User: The target is a HEPN domain-containing protein from Burkholderiales, possibly just one domain of it: MKTRFIRVAERSIDAGDAALSAGTHEKASFLAYHAFESSGSALGVHVGLDMGKTVTHPTKIKRFQHAAKQVGLGKTVALLAVRLAPMRNRFLYPEELADGTILSPEDQITPAKAEQLLKEVRHLVKSVRTKL
The starting design is a 93-residue minibinder: MSMIEFVKMVLEKLKGAEKDLGMKPEQVKVLQKAARKRLEILEEFEDEEEEDEEGETEEEKREPFYFYLLDQVDNKFGVSEEKKEKILKLFQN

The two are predicted to dock like this:
């Protein structure tokens, strides 16, 4: 299972690069998030944690951080987790603010931010693969 | 200058920065909270090896931190691109 999860993460990064080139930068950002979560599933399985379909997204991120500590990736995963965990829904769903303003995902995510997220998560995915 | 030293410097520059940035105290507190959280993580994992990319400049190493800080305040208060640039200029001096 761990080699399948890391392959999913790698393919999500490749898809993110294509989405960025197509100008769909919020989709590129979500694919970076998905690669982060899938690499976490690979590492979690590697260290013996349950990363199955019934595990919630916040719990998967917490378990990724726990697994990352065991292999010397604790800093990288912790820094990305505090950034990515609160952004998942913003990549996917319109949001109504208290004053009635509607924020669409493509308005909240710039191409520069999407590119930077992909760069960081691609590096993490490579690092996770070396630990499996 | 290490990232730990850099983040500590950012915290010093944020002290009383409300007037200089044209920001409300609660907005500056969000920046301070984000910087403190970053510092806490960096210090917790100080013993881990750095995985720097070859040829990466100091500003490139700082970009993830800048995006993190700006995201935290922008997500909560909706901060203009002009204000984001003003915030970054504070840290680059």
How does it sit?

Reply: All structures and outcomes here are computed predictions, not measurements. The binder's third helix lies against target K69, G74, K75, A78, L79 and V82. The following loop reaches target G72 through K75, plus H123 and S127, and the fourth helix meets target R83, R90, K113, Q116 and E120. This design is the first reference, against which a variant is compared.

User: What does R38D+D71E do in the binder?

Reply: Computed binding goes down. Binder D38 gains a salt bridge to target R83, but the longer E71 gives up the bridges to R83 and K113, only grazing target Q108 and K113. Either substitution could be responsible.

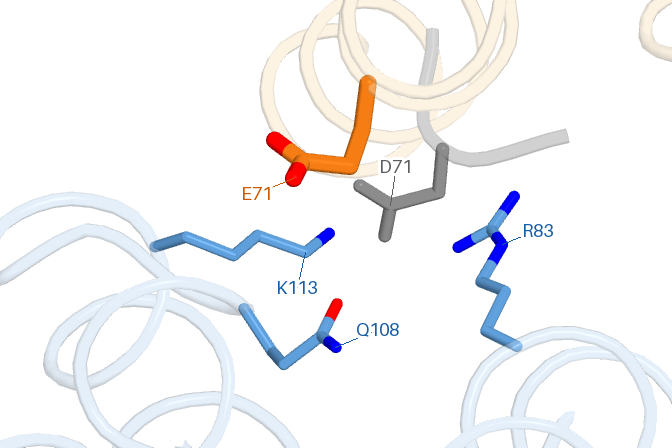
D71E with target R83, Q108 and K113; close-ups show the old side chain in gray, the new in orange and target residues in blue. The close-ups each come from a single predicted structure, whose polar contacts are dashed; the description keeps to bonds found in a majority of the models.

User: And E48N?

Reply: Computed binding drops sharply. Binder E48 rests against target G72 and G74 and hydrogen-bonds to the backbone of G74 and K75. The shorter, neutral asparagine cannot be placed with confidence, which suggests that glutamate anchors this loop.

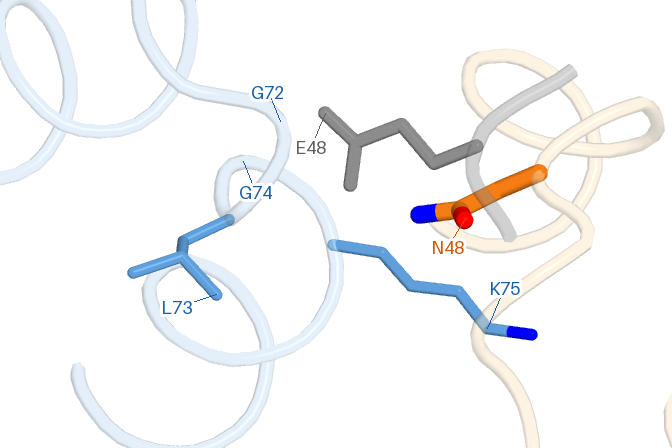
E48N with target G72, L73, G74 and K75.

User: What about P64R+F67E+Y68F?

Reply: This variant is less likely to bind, by the model. Binder R64 pairs with target E120 but approaches the like charge of R83. E67 loses phenylalanine's packing against target R83, A112, K113 and Q116, a plausible cost, while F68 keeps tyrosine's contacts.

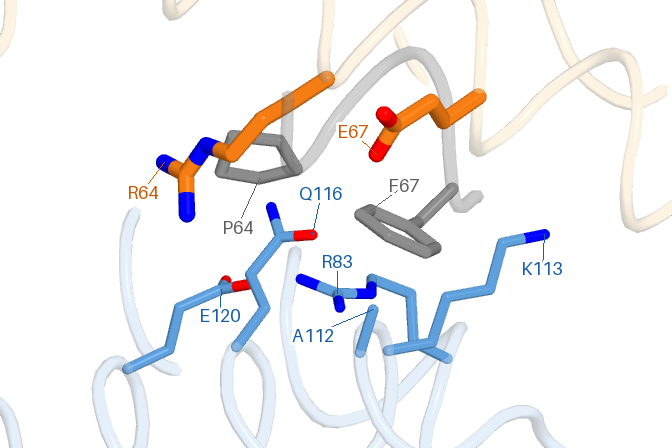
F67E and P64R with target R83, A112, K113, Q116 and E120.

User: How does P64N fare?

Reply: It is far less likely to bind, by the model. Proline's contact with target E120 disappears, and binder I41 and F67 lose some packing too. The rigid ring may help position the fourth helix.

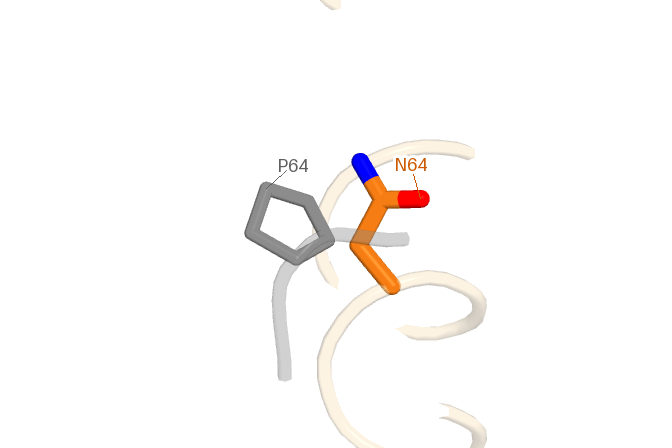
P64N, with the old binder laid onto the new pose and no target residue close enough to draw.

User: What happens with R38W+Y68H+N75M?

Reply: Computed binding goes up, and this becomes the reference. Binder W38 spreads from target L79 onto V82 and R83, while H68 keeps tyrosine's partners. M75 trades hydrogen bonds to target R90 for packing against P86, M87 and R90. Broader nonpolar contact probably helps, though no single substitution can take the credit.

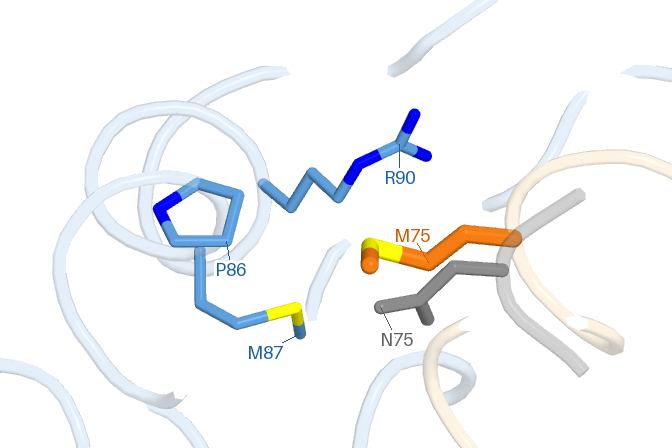
N75M with target P86, M87 and R90.

User: And I41V+E53L+M75P?

Reply: Computed binding falls. The smaller binder V41 no longer reaches target V82, and P75, a poor fit for most helical positions, retains only target R90. L53 finds target K119 and H123, but any benefit seems outweighed.

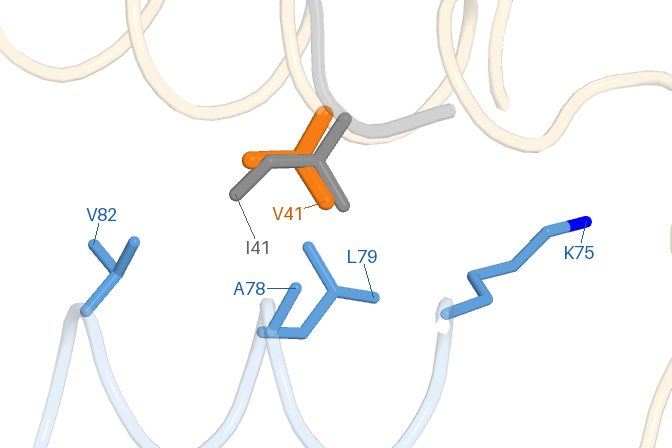
I41V with target K75, A78, L79 and V82.

User: What does E44K+E48Q+E53D do?

Reply: By the model, it is less likely to bind. Binder K44 replaces a salt bridge to target K69 with a like-charge pairing, and D53 hydrogen-bonds to target H123. Q48 loses the hold on the target backbone despite matching glutamate's length, so charge may matter there.

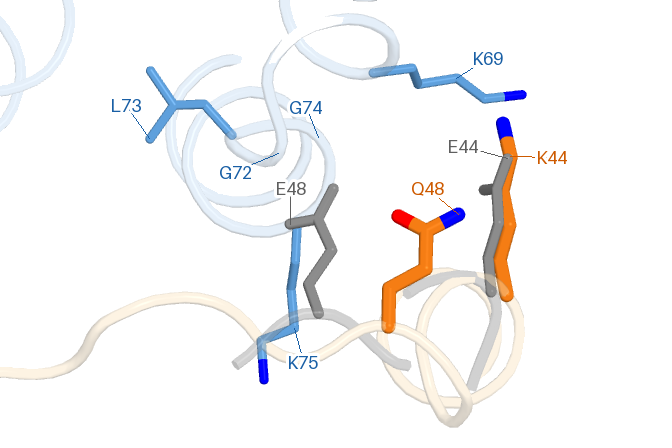
E48Q and E44K with target K69, G72, L73, G74 and K75.

User: What about E53I?

Reply: Computed binding rises, making this the new reference. Binder E53 has no lasting contact, whereas isoleucine lies against target K119 and H123, whose carbon chain and ring can suit a nonpolar partner. Nearby, binder E56 gains a salt bridge to K119, and E51 engages target L73 and S127.

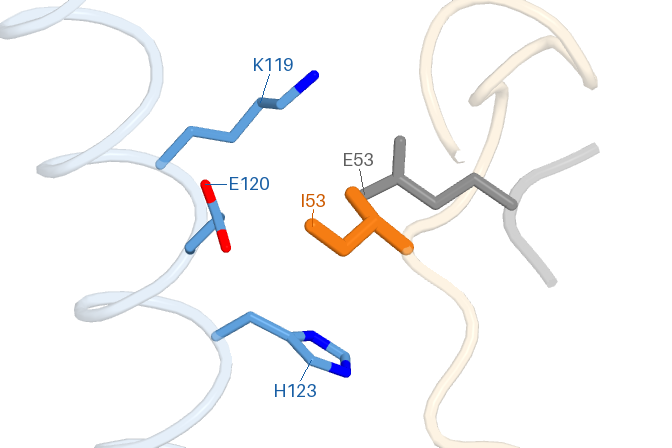
E53I with target K119, E120 and H123.

User: And E44D+H68F?

Reply: Computed binding is about the same, so the reference stays. Binder D44 loses the salt bridge to target K69, and F68 sits against target V82 and R83 as histidine does. Either ring appears acceptable.

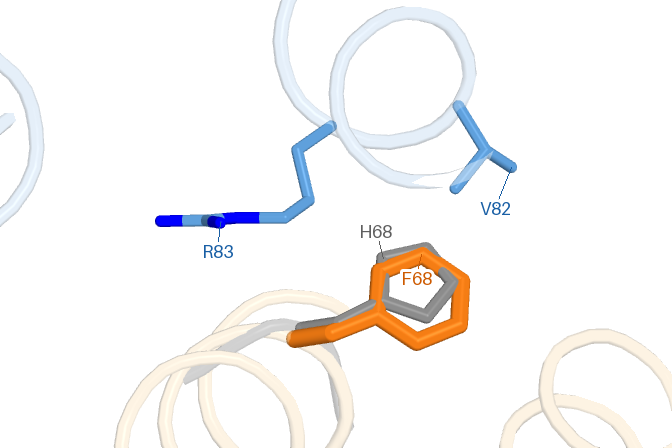
H68F with target V82 and R83.

User: How about E44R?

Reply: Computed binding again holds level, and the reference is kept. Arginine makes no stable target contact, so the binder's salt bridge to target K69 appears dispensable.

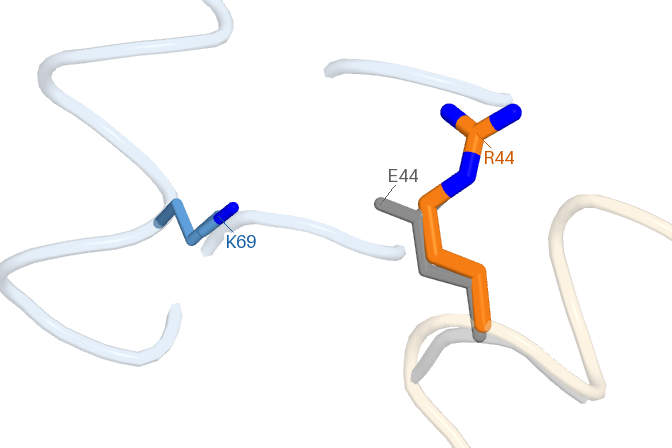
E44R with target K69.

User: What happens with W38V+D52I+P64D?

Reply: Computed binding goes down. Binder V38 only brushes target L79, where tryptophan covers L79, V82 and R83. D64 bridges to target K113 but sits near the negative E120, and I52, like aspartate, hardly meets target H123. Losing the tryptophan, the proline or both could explain the decline.

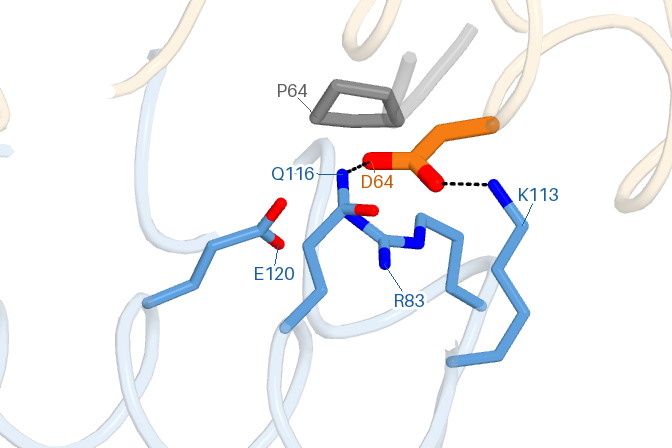
P64D with target R83, K113, Q116 and E120.

User: And E44Y+E48R?

Reply: The model makes this variant less likely to bind. Binder Y44 packs against and hydrogen-bonds to target K69, but R48 abandons the target backbone, and binder E50 loses its bridge to target K75. Since position 44 tolerates other changes, E48R is the likelier cause.

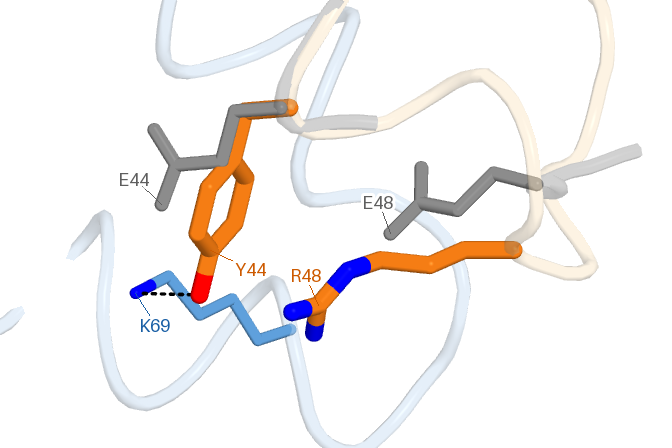
E48R and E44Y with target K69, the old binder laid onto the new pose.

User: What does D71K do?

Reply: Computed binding is essentially unchanged, and the reference stays. Binder 71 loses its salt bridge to target K113, but lysine touches target M87 and hydrogen-bonds to Q108, while binder E63 takes over the bridge. That rearrangement may compensate.

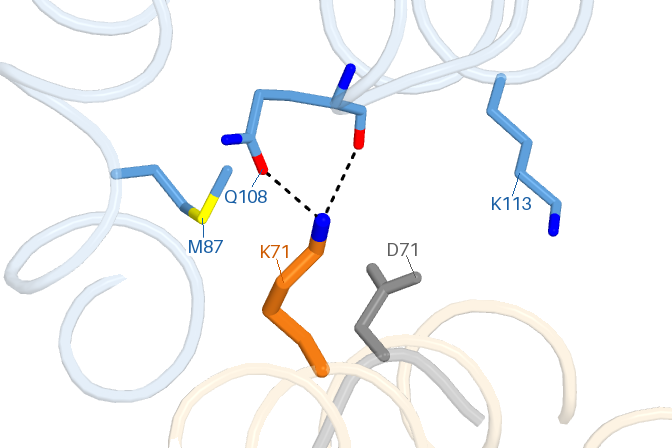
D71K with target M87, Q108 and K113.

User: What about F45I+E56Q+F67V?

Reply: Computed binding goes down steeply. Binder I45 keeps target G74 and K75 but loses K69, Q56 forfeits the salt bridge to target K119, and V67 leaves target K113 and Q116. Removing two aromatic rings and a charge pair plausibly adds up, though their shares cannot be separated.

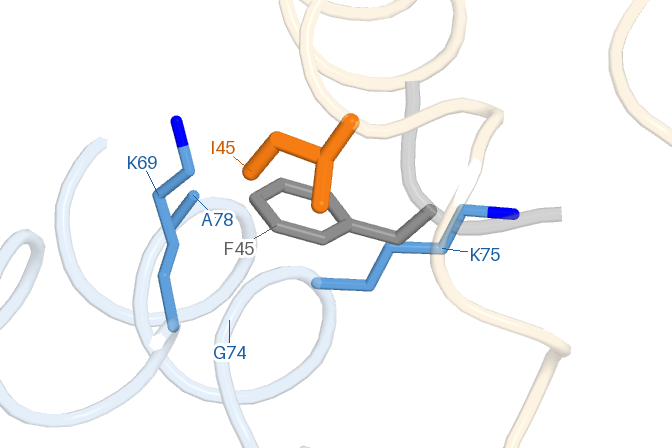
F45I with target K69, G74, K75 and A78.

User: And E51D+E63M?

Reply: This variant is more likely to bind, by the model, and becomes the reference. Binder D51 keeps glutamate's contacts with target L73, H123 and S127 and adds a hydrogen bond to H123, perhaps because the shorter acid fits more snugly. M63, like its predecessor, only skims target Q116. Packing also grows at binder E48, D71 and M75, so the credit remains with the pair.

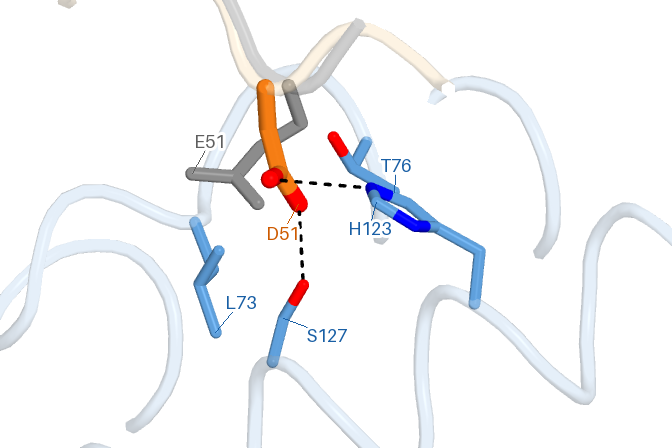
E51D with target L73, T76, H123 and S127.

User: How does F45G+M75N fare?

Reply: Computed binding declines. Binder G45 has no side chain to replace the ring against target K69, G74 and K75. N75 leaves target P86 and M87 and scarcely reaches R90. Lost packing at either site could account for it.

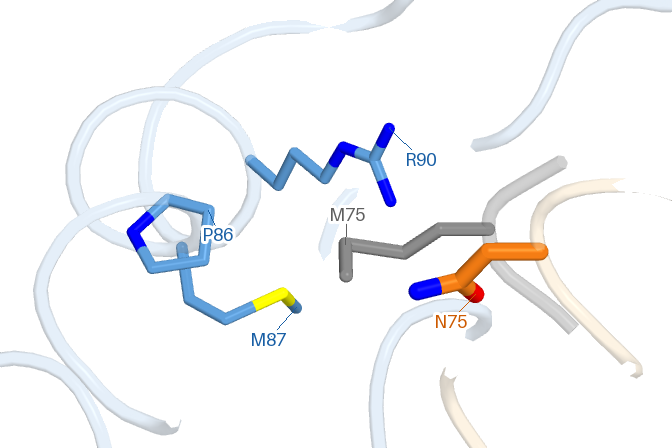
M75N with target P86, M87 and R90.

User: Which design comes out best overall?

Reply: The one carrying R38W+E51D+E53I+Y68H+N75M+E63M. By the model, it is far more likely to bind than the start, and its interface is predicted with confidence: MSMIEFVKMVLEKLKGAEKDLGMKPEQVKVLQKAARKWLEILEEFEDEEEDDIEGETEEEKRMPFYFHLLDQVDMKFGVSEEKKEKILKLFQN

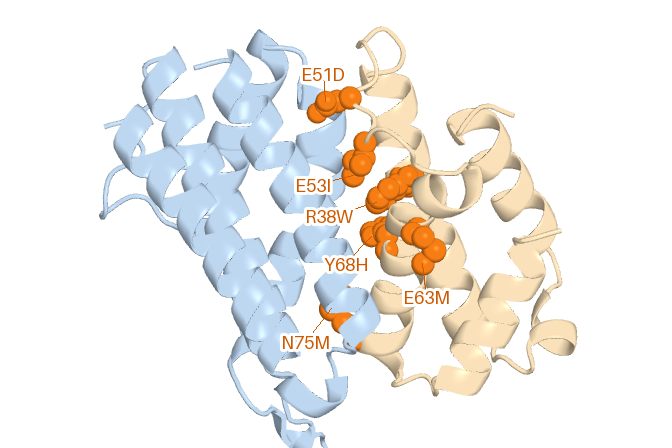
The whole final complex, with the target pale blue, the binder pale orange and side chains that differ from the start as orange spheres.

User: What does this target want from a binder?

Reply: The predictions favor broad packing from both helices, with a well-anchored loop between them. On the third helix, that means binder W38 and I41 over target L79 and V82, and F45 beside target G74 and K75. On the fourth, they favor P64, F67 against target K113 and Q116, a ring at 68 over target V82 and R83, and M75 across target P86, M87 and R90.

In the loop, they favor binder E48 at the backbone of target G74 and K75, D51 hydrogen-bonding to target H123 and S127, and the nonpolar I53 against target K119 and H123, with E56 pairing with K119.

Single substitutions give the firmest evidence for E48, P64 and I53; the other preferences rest on combined changes and contacts. Salt bridges are not all equal: binder 44 tolerates charge reversal, as does 71 when another acid can reach target K113. The predictions argue against replacing E48 or P64, or shrinking the side chains at binder 38, 41, 45, 67 and 75.